# Side-chain changes in a minibinder against a DUF433 protein

The target was a DUF433 domain-containing protein from Spirosoma.

Target sequence: MKTLIASWEQEVKQSRIVALPEDDAYLQEVGVKVWDVLRHLANGLGEQSLRQTYPSLTQGDVRACELFGYLRAVRRL

Starting binder sequence: MSEEERREMLEFRLEAVEEIERYYEAGALDEFRVRVSVLGRIFPPLREIYREAGPEDQARSLRAERERLRALLA

A model of the two together, with the target as the first chain:
Amino acid sequence: MKTLIASWEQEVKQSRIVALPEDDAYLQEVGVKVWDVLRHLANGLGEQSLRQTYPSLTQGDVRACELFGYLRAVRRL
Amino acid sequence: MSEEERREMLEFRLEAVEEIERYYEAGALDEFRVRVSVLGRIFPPLREIYREAGPEDQARSLRAERERLRALLA
């Protein structure tokens, strides 16, 4: 049994992420798309900058987005 | 962390590296860049990948990582 991956899958399921068609998703209540959060981070901008744009975004939301992006890359979601 | 968990982590990392490489091979460079960044954030020892300037350098680093992981799992 792959317990680490199952734990990550559960973490995403317990998050505010709402899946959309075609591998899209967004954070409920915040309204930002998961891939826009990830793109922001890929541009080298920090979590502090991200929270300036989305004040209600939490560090837990960012972690959930990272796990979502990784799990989609390996086709587990 | 048990040996079983360590092997699971390596296998999962290898799967991610190989899938991300396919984005580069397909020319989907924006999707590739974002996924390389995610990989480096999830696995801190790989964060050097997302610091590299361009997709060719990132792809070369991913190829080296794939080869290293395959050797570890052999």

All structures and outcomes described here were computed, and none was measured experimentally.

## The two binder helices facing the target

The first step changed R to Y at position 33, R to V at 41 and I to L at 42. With these mutations, the binder's predicted affinity fell sharply. On the second helix, R33 had hydrogen-bonded to target N43, R41 had formed a salt bridge with target E66, and I42 had rested against target W8, E66, L67 and Y70. The variant could not be placed reliably, and the starting design remained the baseline.

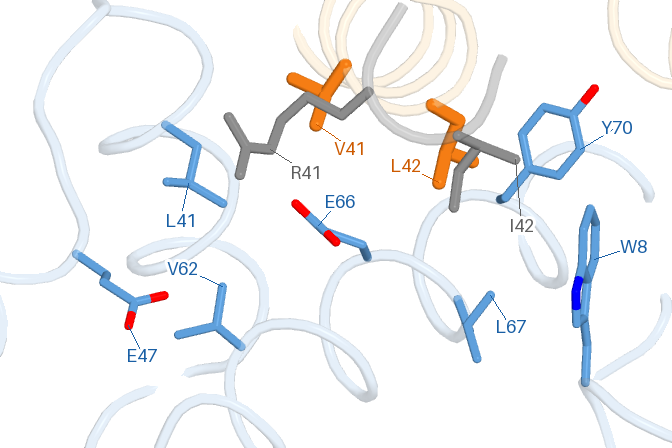
I to L at position 42 and R to V at 41, with old side chains gray, new ones orange and target residues, including W8, E66 and Y70, blue. Each close-up shows one of several predicted models, with close polar atoms joined by dashes; the description keeps to bonds found in a majority of the models.

For E to D at position 8, on the first helix, binding was expected to hold. The shorter acid still touched target K2 but lost the hydrogen bond to its backbone, and binder F12 lost a backbone hydrogen bond to target Y70. Neither bond appeared essential, and the baseline was unchanged.

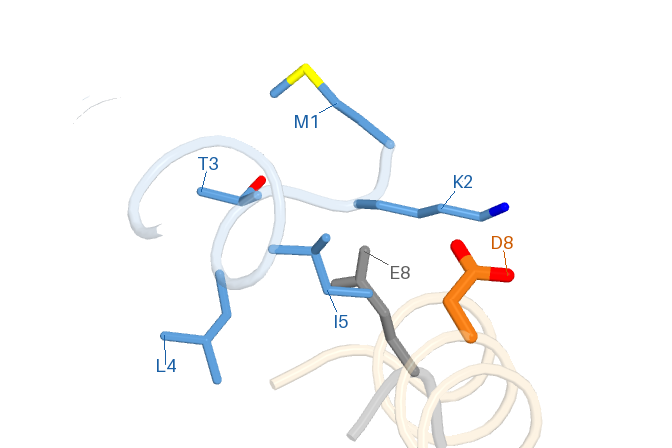
E to D at position 8, beside target residues M1 to I5.

R to T at position 13, E to V at 15 and R to V at 41 likely made a much poorer binder than the baseline. R13 had only grazed target Y70, whereas E15 and R41 had paired with target R76 and E66. Valine could supply neither salt bridge, a possible explanation, although no dependable complex emerged. The mutations were discarded.

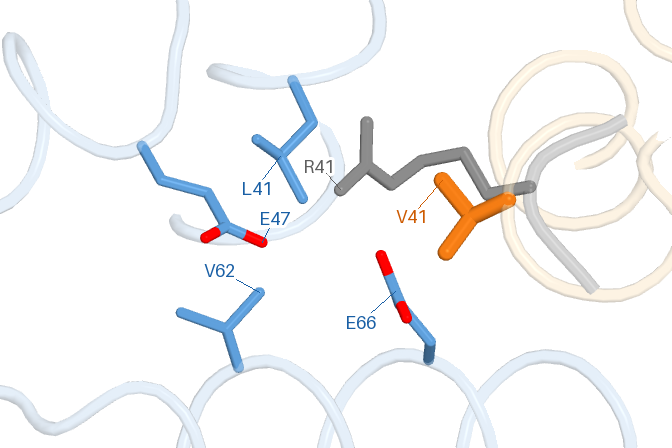
R to V at position 41, overlaid on the earlier pose near target L41, E47, V62 and E66.

In the next step, F to L at position 12 and V to W at 38 rendered the modelled binder far less sticky, and both were dropped. F12 had lain among target I5, W8, Y70, L71 and V74, and V38 against target L38 and Y70. Tryptophan may have been too bulky for the latter site, but the variant's placement was too uncertain to tell.

Correction of order is needed here: that pair was tried only after the single mutation of I to E at position 42, which left the modelled binder plainly less sticky and was also rejected. The glutamate kept contact with target Y70 but left W8 and L67 and brought a negative charge close to target E66. Repulsion and lost hydrophobic contact probably both contributed.

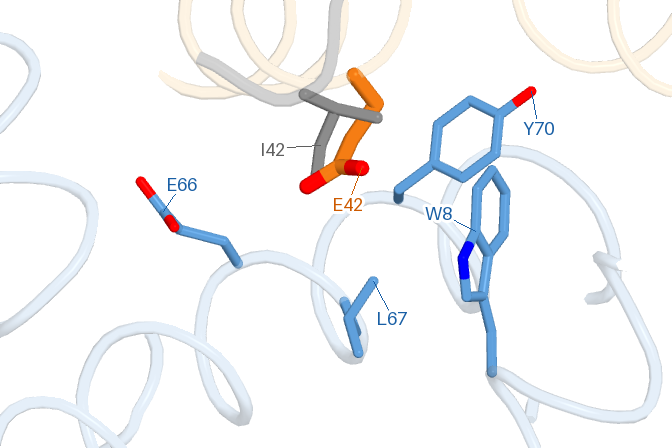
I to E at position 42, among target W8, E66, L67 and Y70.

The subsequent pair, F to L at position 12 and V to W at 38, was thus also compared with the starting design. Because the two mutations arrived together, the steep fall in predicted affinity could be assigned to neither alone.

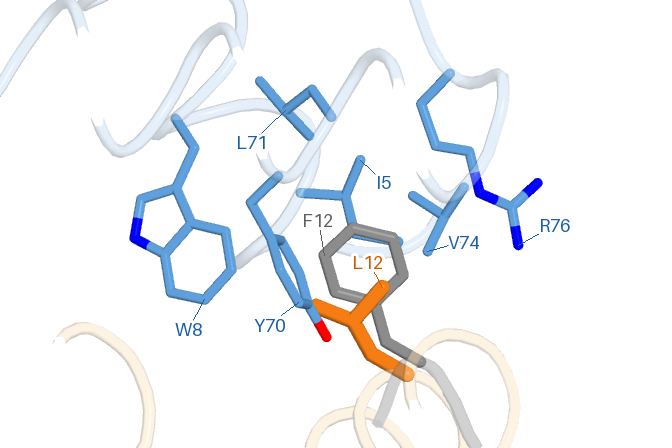
F to L at position 12, near target I5, W8, Y70 and V74.

## Around target Y70 and W35

For E to L at position 15, V to I at 38 and I to L at 42, binding was expected to rise. I38 added target G69 to its contacts with L38 and Y70, while binder L42 kept target E66, L67 and Y70 but left W8. Binder L15 gave up the salt bridge to target R76, and binder D30 lost its bridge to target R39. A better hydrophobic fit may have outweighed these losses. All three mutations entered the baseline.

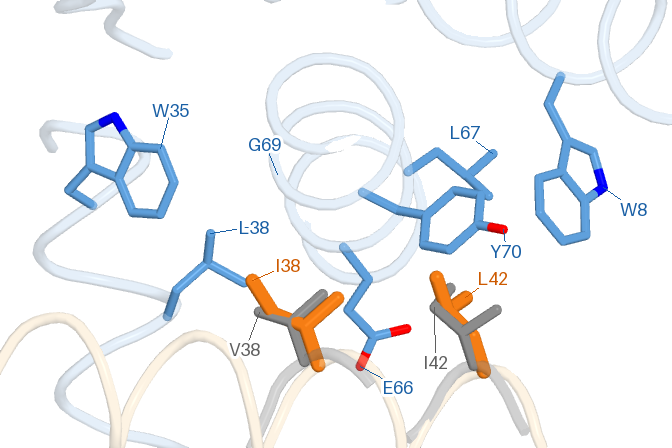
V to I at position 38 and I to L at 42, facing target L38, E66, L67, G69 and Y70.

A to I at position 16 with R to K at 22 likely gave a far weaker binder. I16 reached target V74 as well as Y70, and K22 no longer sat near the like charge of target R75. These seemingly favorable changes did not explain the result, though binder M9, F12 and R13 lost interactions with target I5, R76 and Y70, respectively. The pair was not kept.

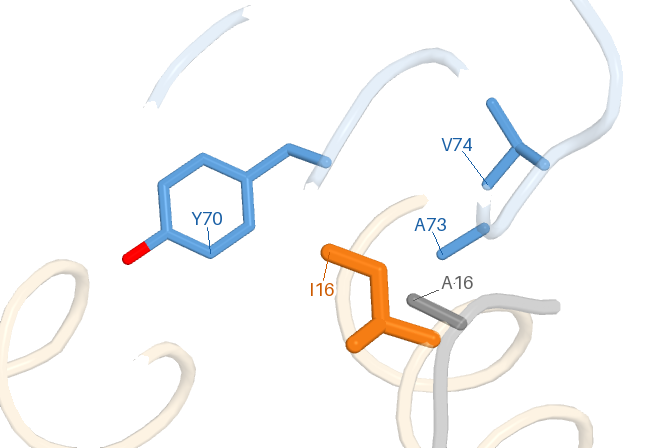
A to I at position 16, beside target Y70, A73 and V74.

Changing A to F at position 16 and D to E at 30 made the binder stickier in the prediction. The new ring spanned target Y70 and A73, where alanine had met only Y70, and E30 just reached target R39. Broader nonpolar contact was a plausible cause, though neither mutation was tested alone. Both were carried forward.

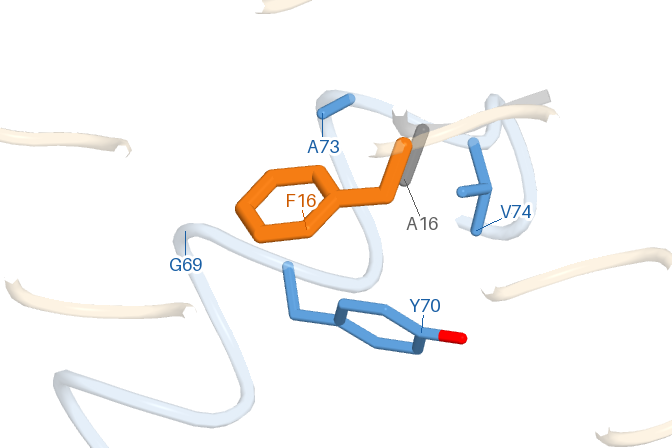
A to F at position 16, beside target G69, Y70, A73 and V74.

When the binder carried E to G at position 30 and V to P at 34, its predicted affinity dropped steeply. V34 had nestled against target W35, L38 and R39, but neither new residue held a steady contact, and the binder shifted. Glycine and proline both tend to destabilize helices and may have disturbed the second helix. The baseline stood.

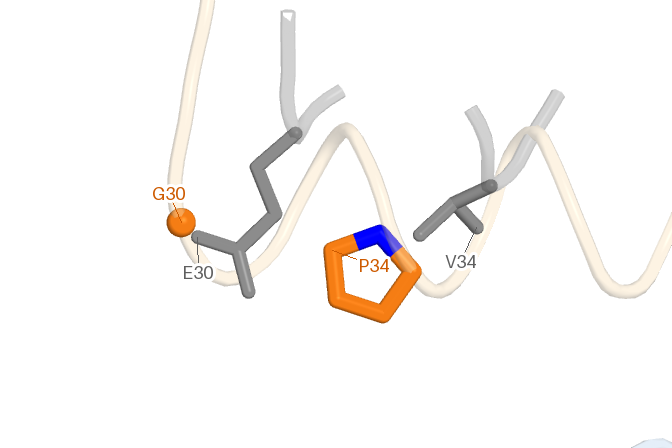
V to P at position 34 and E to G at 30, with the old binder overlaid on the new pose.

For F to T at position 16, R to M at 35 and R to W at 41, binding was expected to fall greatly. This removed the ring on target Y70 and A73, the arginine lying against target W35, and the salt bridges to target E47 and E66. No trustworthy arrangement was available to separate these effects, and the variant was set aside.

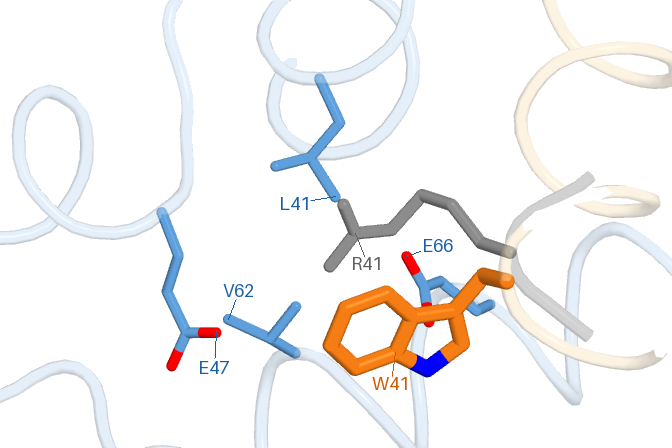
R to W at position 41, near target L41, E47, V62 and E66.

F to S at position 16, I to H at 38 and F to L at 43 likely produced a much poorer binder, and none was retained. F16 had covered target Y70 and A73, I38 had met target L38 and G69, and the loop residue F43 had touched target W8 and Y70. Smaller or more polar side chains presumably suited this hydrophobic surface badly, although the binding mode was unresolved.

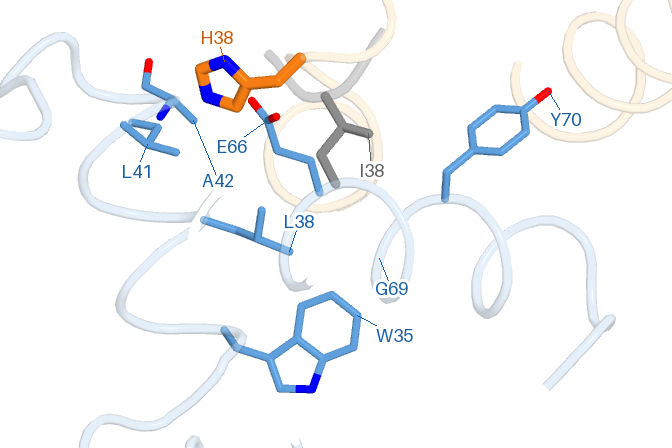
I to H at position 38, surrounded by target residues including L38, G69 and Y70.

## The edge at target L41, A42 and N43

On its own, R to F at position 33 rendered the modelled binder far less sticky and was rejected. R33 had only brushed target A42 and N43, and the variant had no reliable placement, so the contacts did not account for so large an effect.

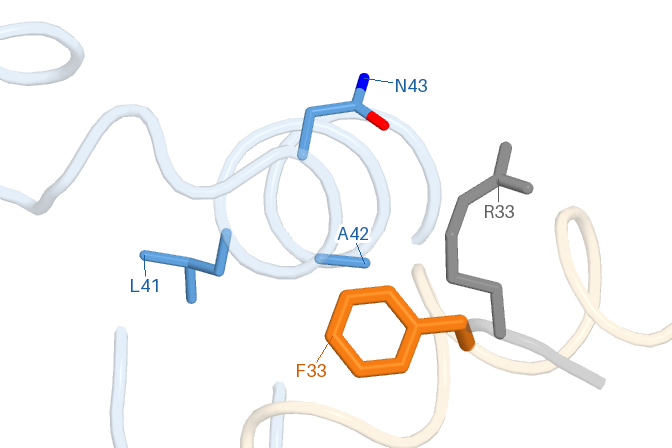
R to F at position 33, overlaid on the earlier pose beside target L41, A42 and N43.

With E to D at position 8 and S to Y at 37, the binder's predicted affinity rose. Serine had touched only target A42, whereas tyrosine also reached target L41 and hydrogen-bonded to E66. D8 lost the hold that E8 had had on target T3. Since that mutation had been neutral in an earlier background, tyrosine was the likelier contributor. Both joined the baseline.

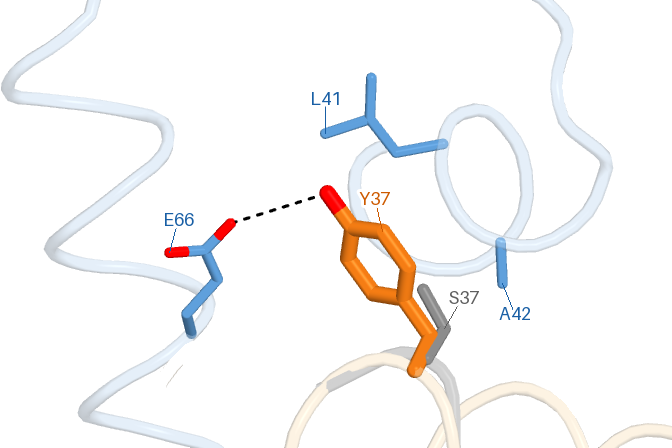
S to Y at position 37, near target L41, A42 and E66.

For F to M at position 16, E to S at 19 and R to E at 33, binding was expected to fall sharply. F16 had supplied aromatic contact, E19 had grazed target A73, and R33 had hydrogen-bonded to the backbone of target A42. Glutamate could not donate that bond, but without a credible complex the cause stayed open. The baseline was retained.

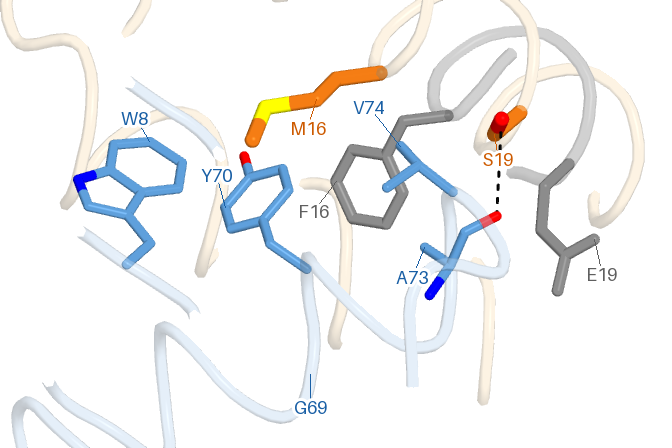
F to M at position 16 and E to S at 19, near target Y70, A73 and V74.

## The target's N-terminus and neighboring helices

E to A at position 4, M to S at 9 and V to I at 34 likely made a better binder, which became the baseline. A4, like E4, made no steady contact, and S9 only skimmed target L4 where methionine had met L4, I5 and W8. I34 kept target W35 and R39 and exchanged L38 for A42, while binder E5 gained target M1. No single mutation could be credited.

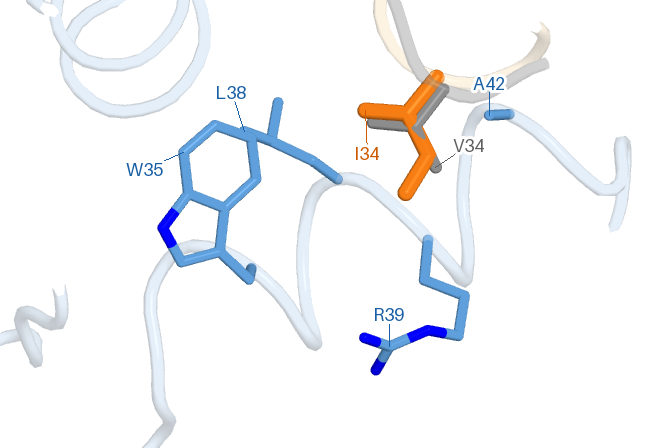
V to I at position 34, against target W35, L38, R39 and A42.

Changing F to D at position 12 and Y to W at 37 left the binder about as sticky in the prediction. D12 lost target I5 but formed a salt bridge with target R76, while W37 kept target L41 and A42 without the hydrogen bond to E66. Gains and losses may have cancelled, and neither mutation was adopted.

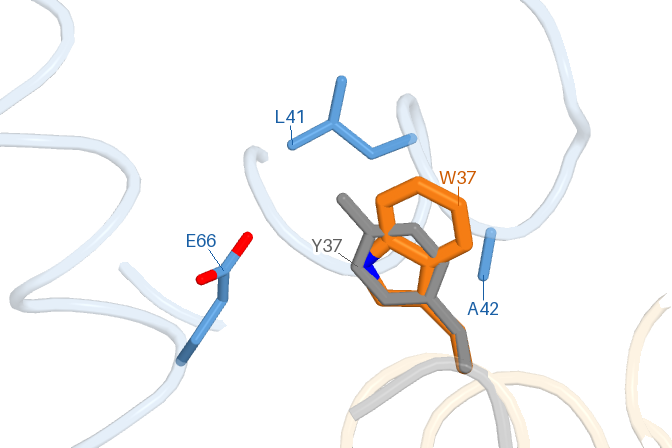
Y to W at position 37, near target L41, A42 and E66.

When the binder carried R to F at position 41 alone, its predicted affinity fell steeply. Phenylalanine still touched target E66 but could not form the salt bridge, and binder L42 lost contact with the same residue. This suggested that the charge mattered, consistent with the earlier valine and tryptophan variants. Arginine was kept.

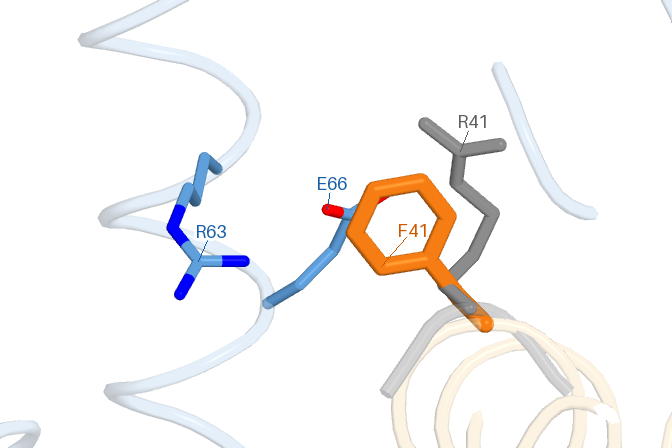
R to F at position 41, beside target R63 and E66.

For F to A at position 12, binding was expected to rise. Alanine gave up target V74 and R76, kept I5 and gained a backbone hydrogen bond to target Y70. Binder A4 and D8 gained contacts at the target's N-terminus, although binder Y37 lost its bond to target E66. Removing the ring may have let the first helix settle more favorably. The mutation was carried forward.

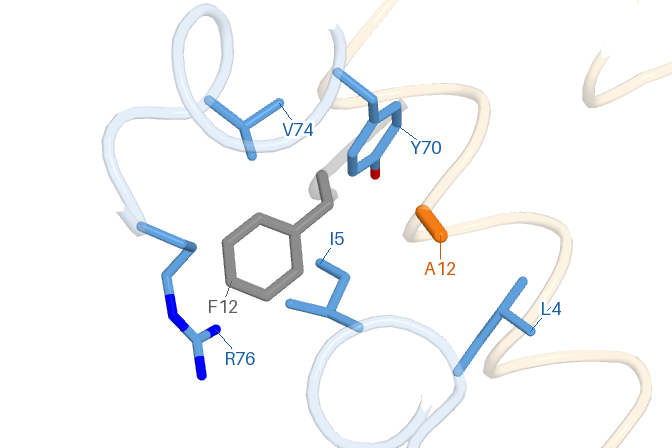
F to A at position 12, near target I5, Y70, V74 and R76.

## The interface as a whole

The best design, predicted to bind far better than the starting one, was: MSEAERRDSLEARLLFVEEIERYYEAGALEEFRIRVYILGRLFPPLREIYREAGPEDQARSLRAERERLRALLA

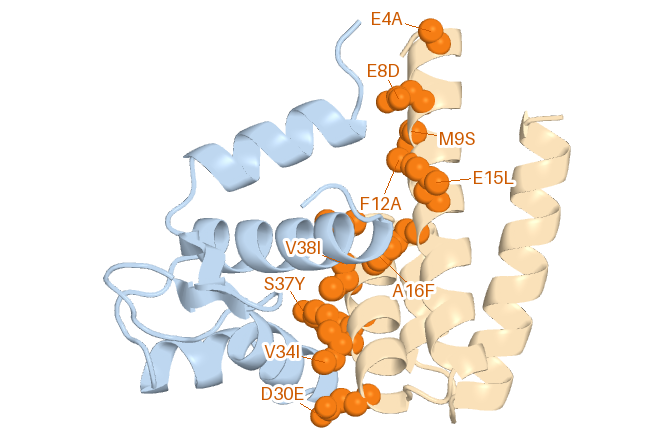
The final complex, with the target pale blue, the binder pale orange and side chains that differ from the start as orange spheres.

The predictions favored a hydrophobic center with polar partners at its edges. Binder F16, I38, L42 and F43 covered the target surface around W8, L38, L67, G69, Y70 and A73, while binder I34 and an aromatic residue at 37 extended contact to target W35, L41 and A42. Most of these preferences were inferred from combined mutations. Single mutations gave firmer support to arginine at 41, paired with target E66, to arginine over phenylalanine at 33, beside target N43, and to alanine over phenylalanine at 12. Position 8 accepted either acid.

The predictions argued against removing the positive charge at binder position 41 or placing an acid at 42. Less certainly, they disfavored helix-breaking residues at 30 and 34, tryptophan or histidine at 38, and isoleucine, threonine, serine or methionine at 16.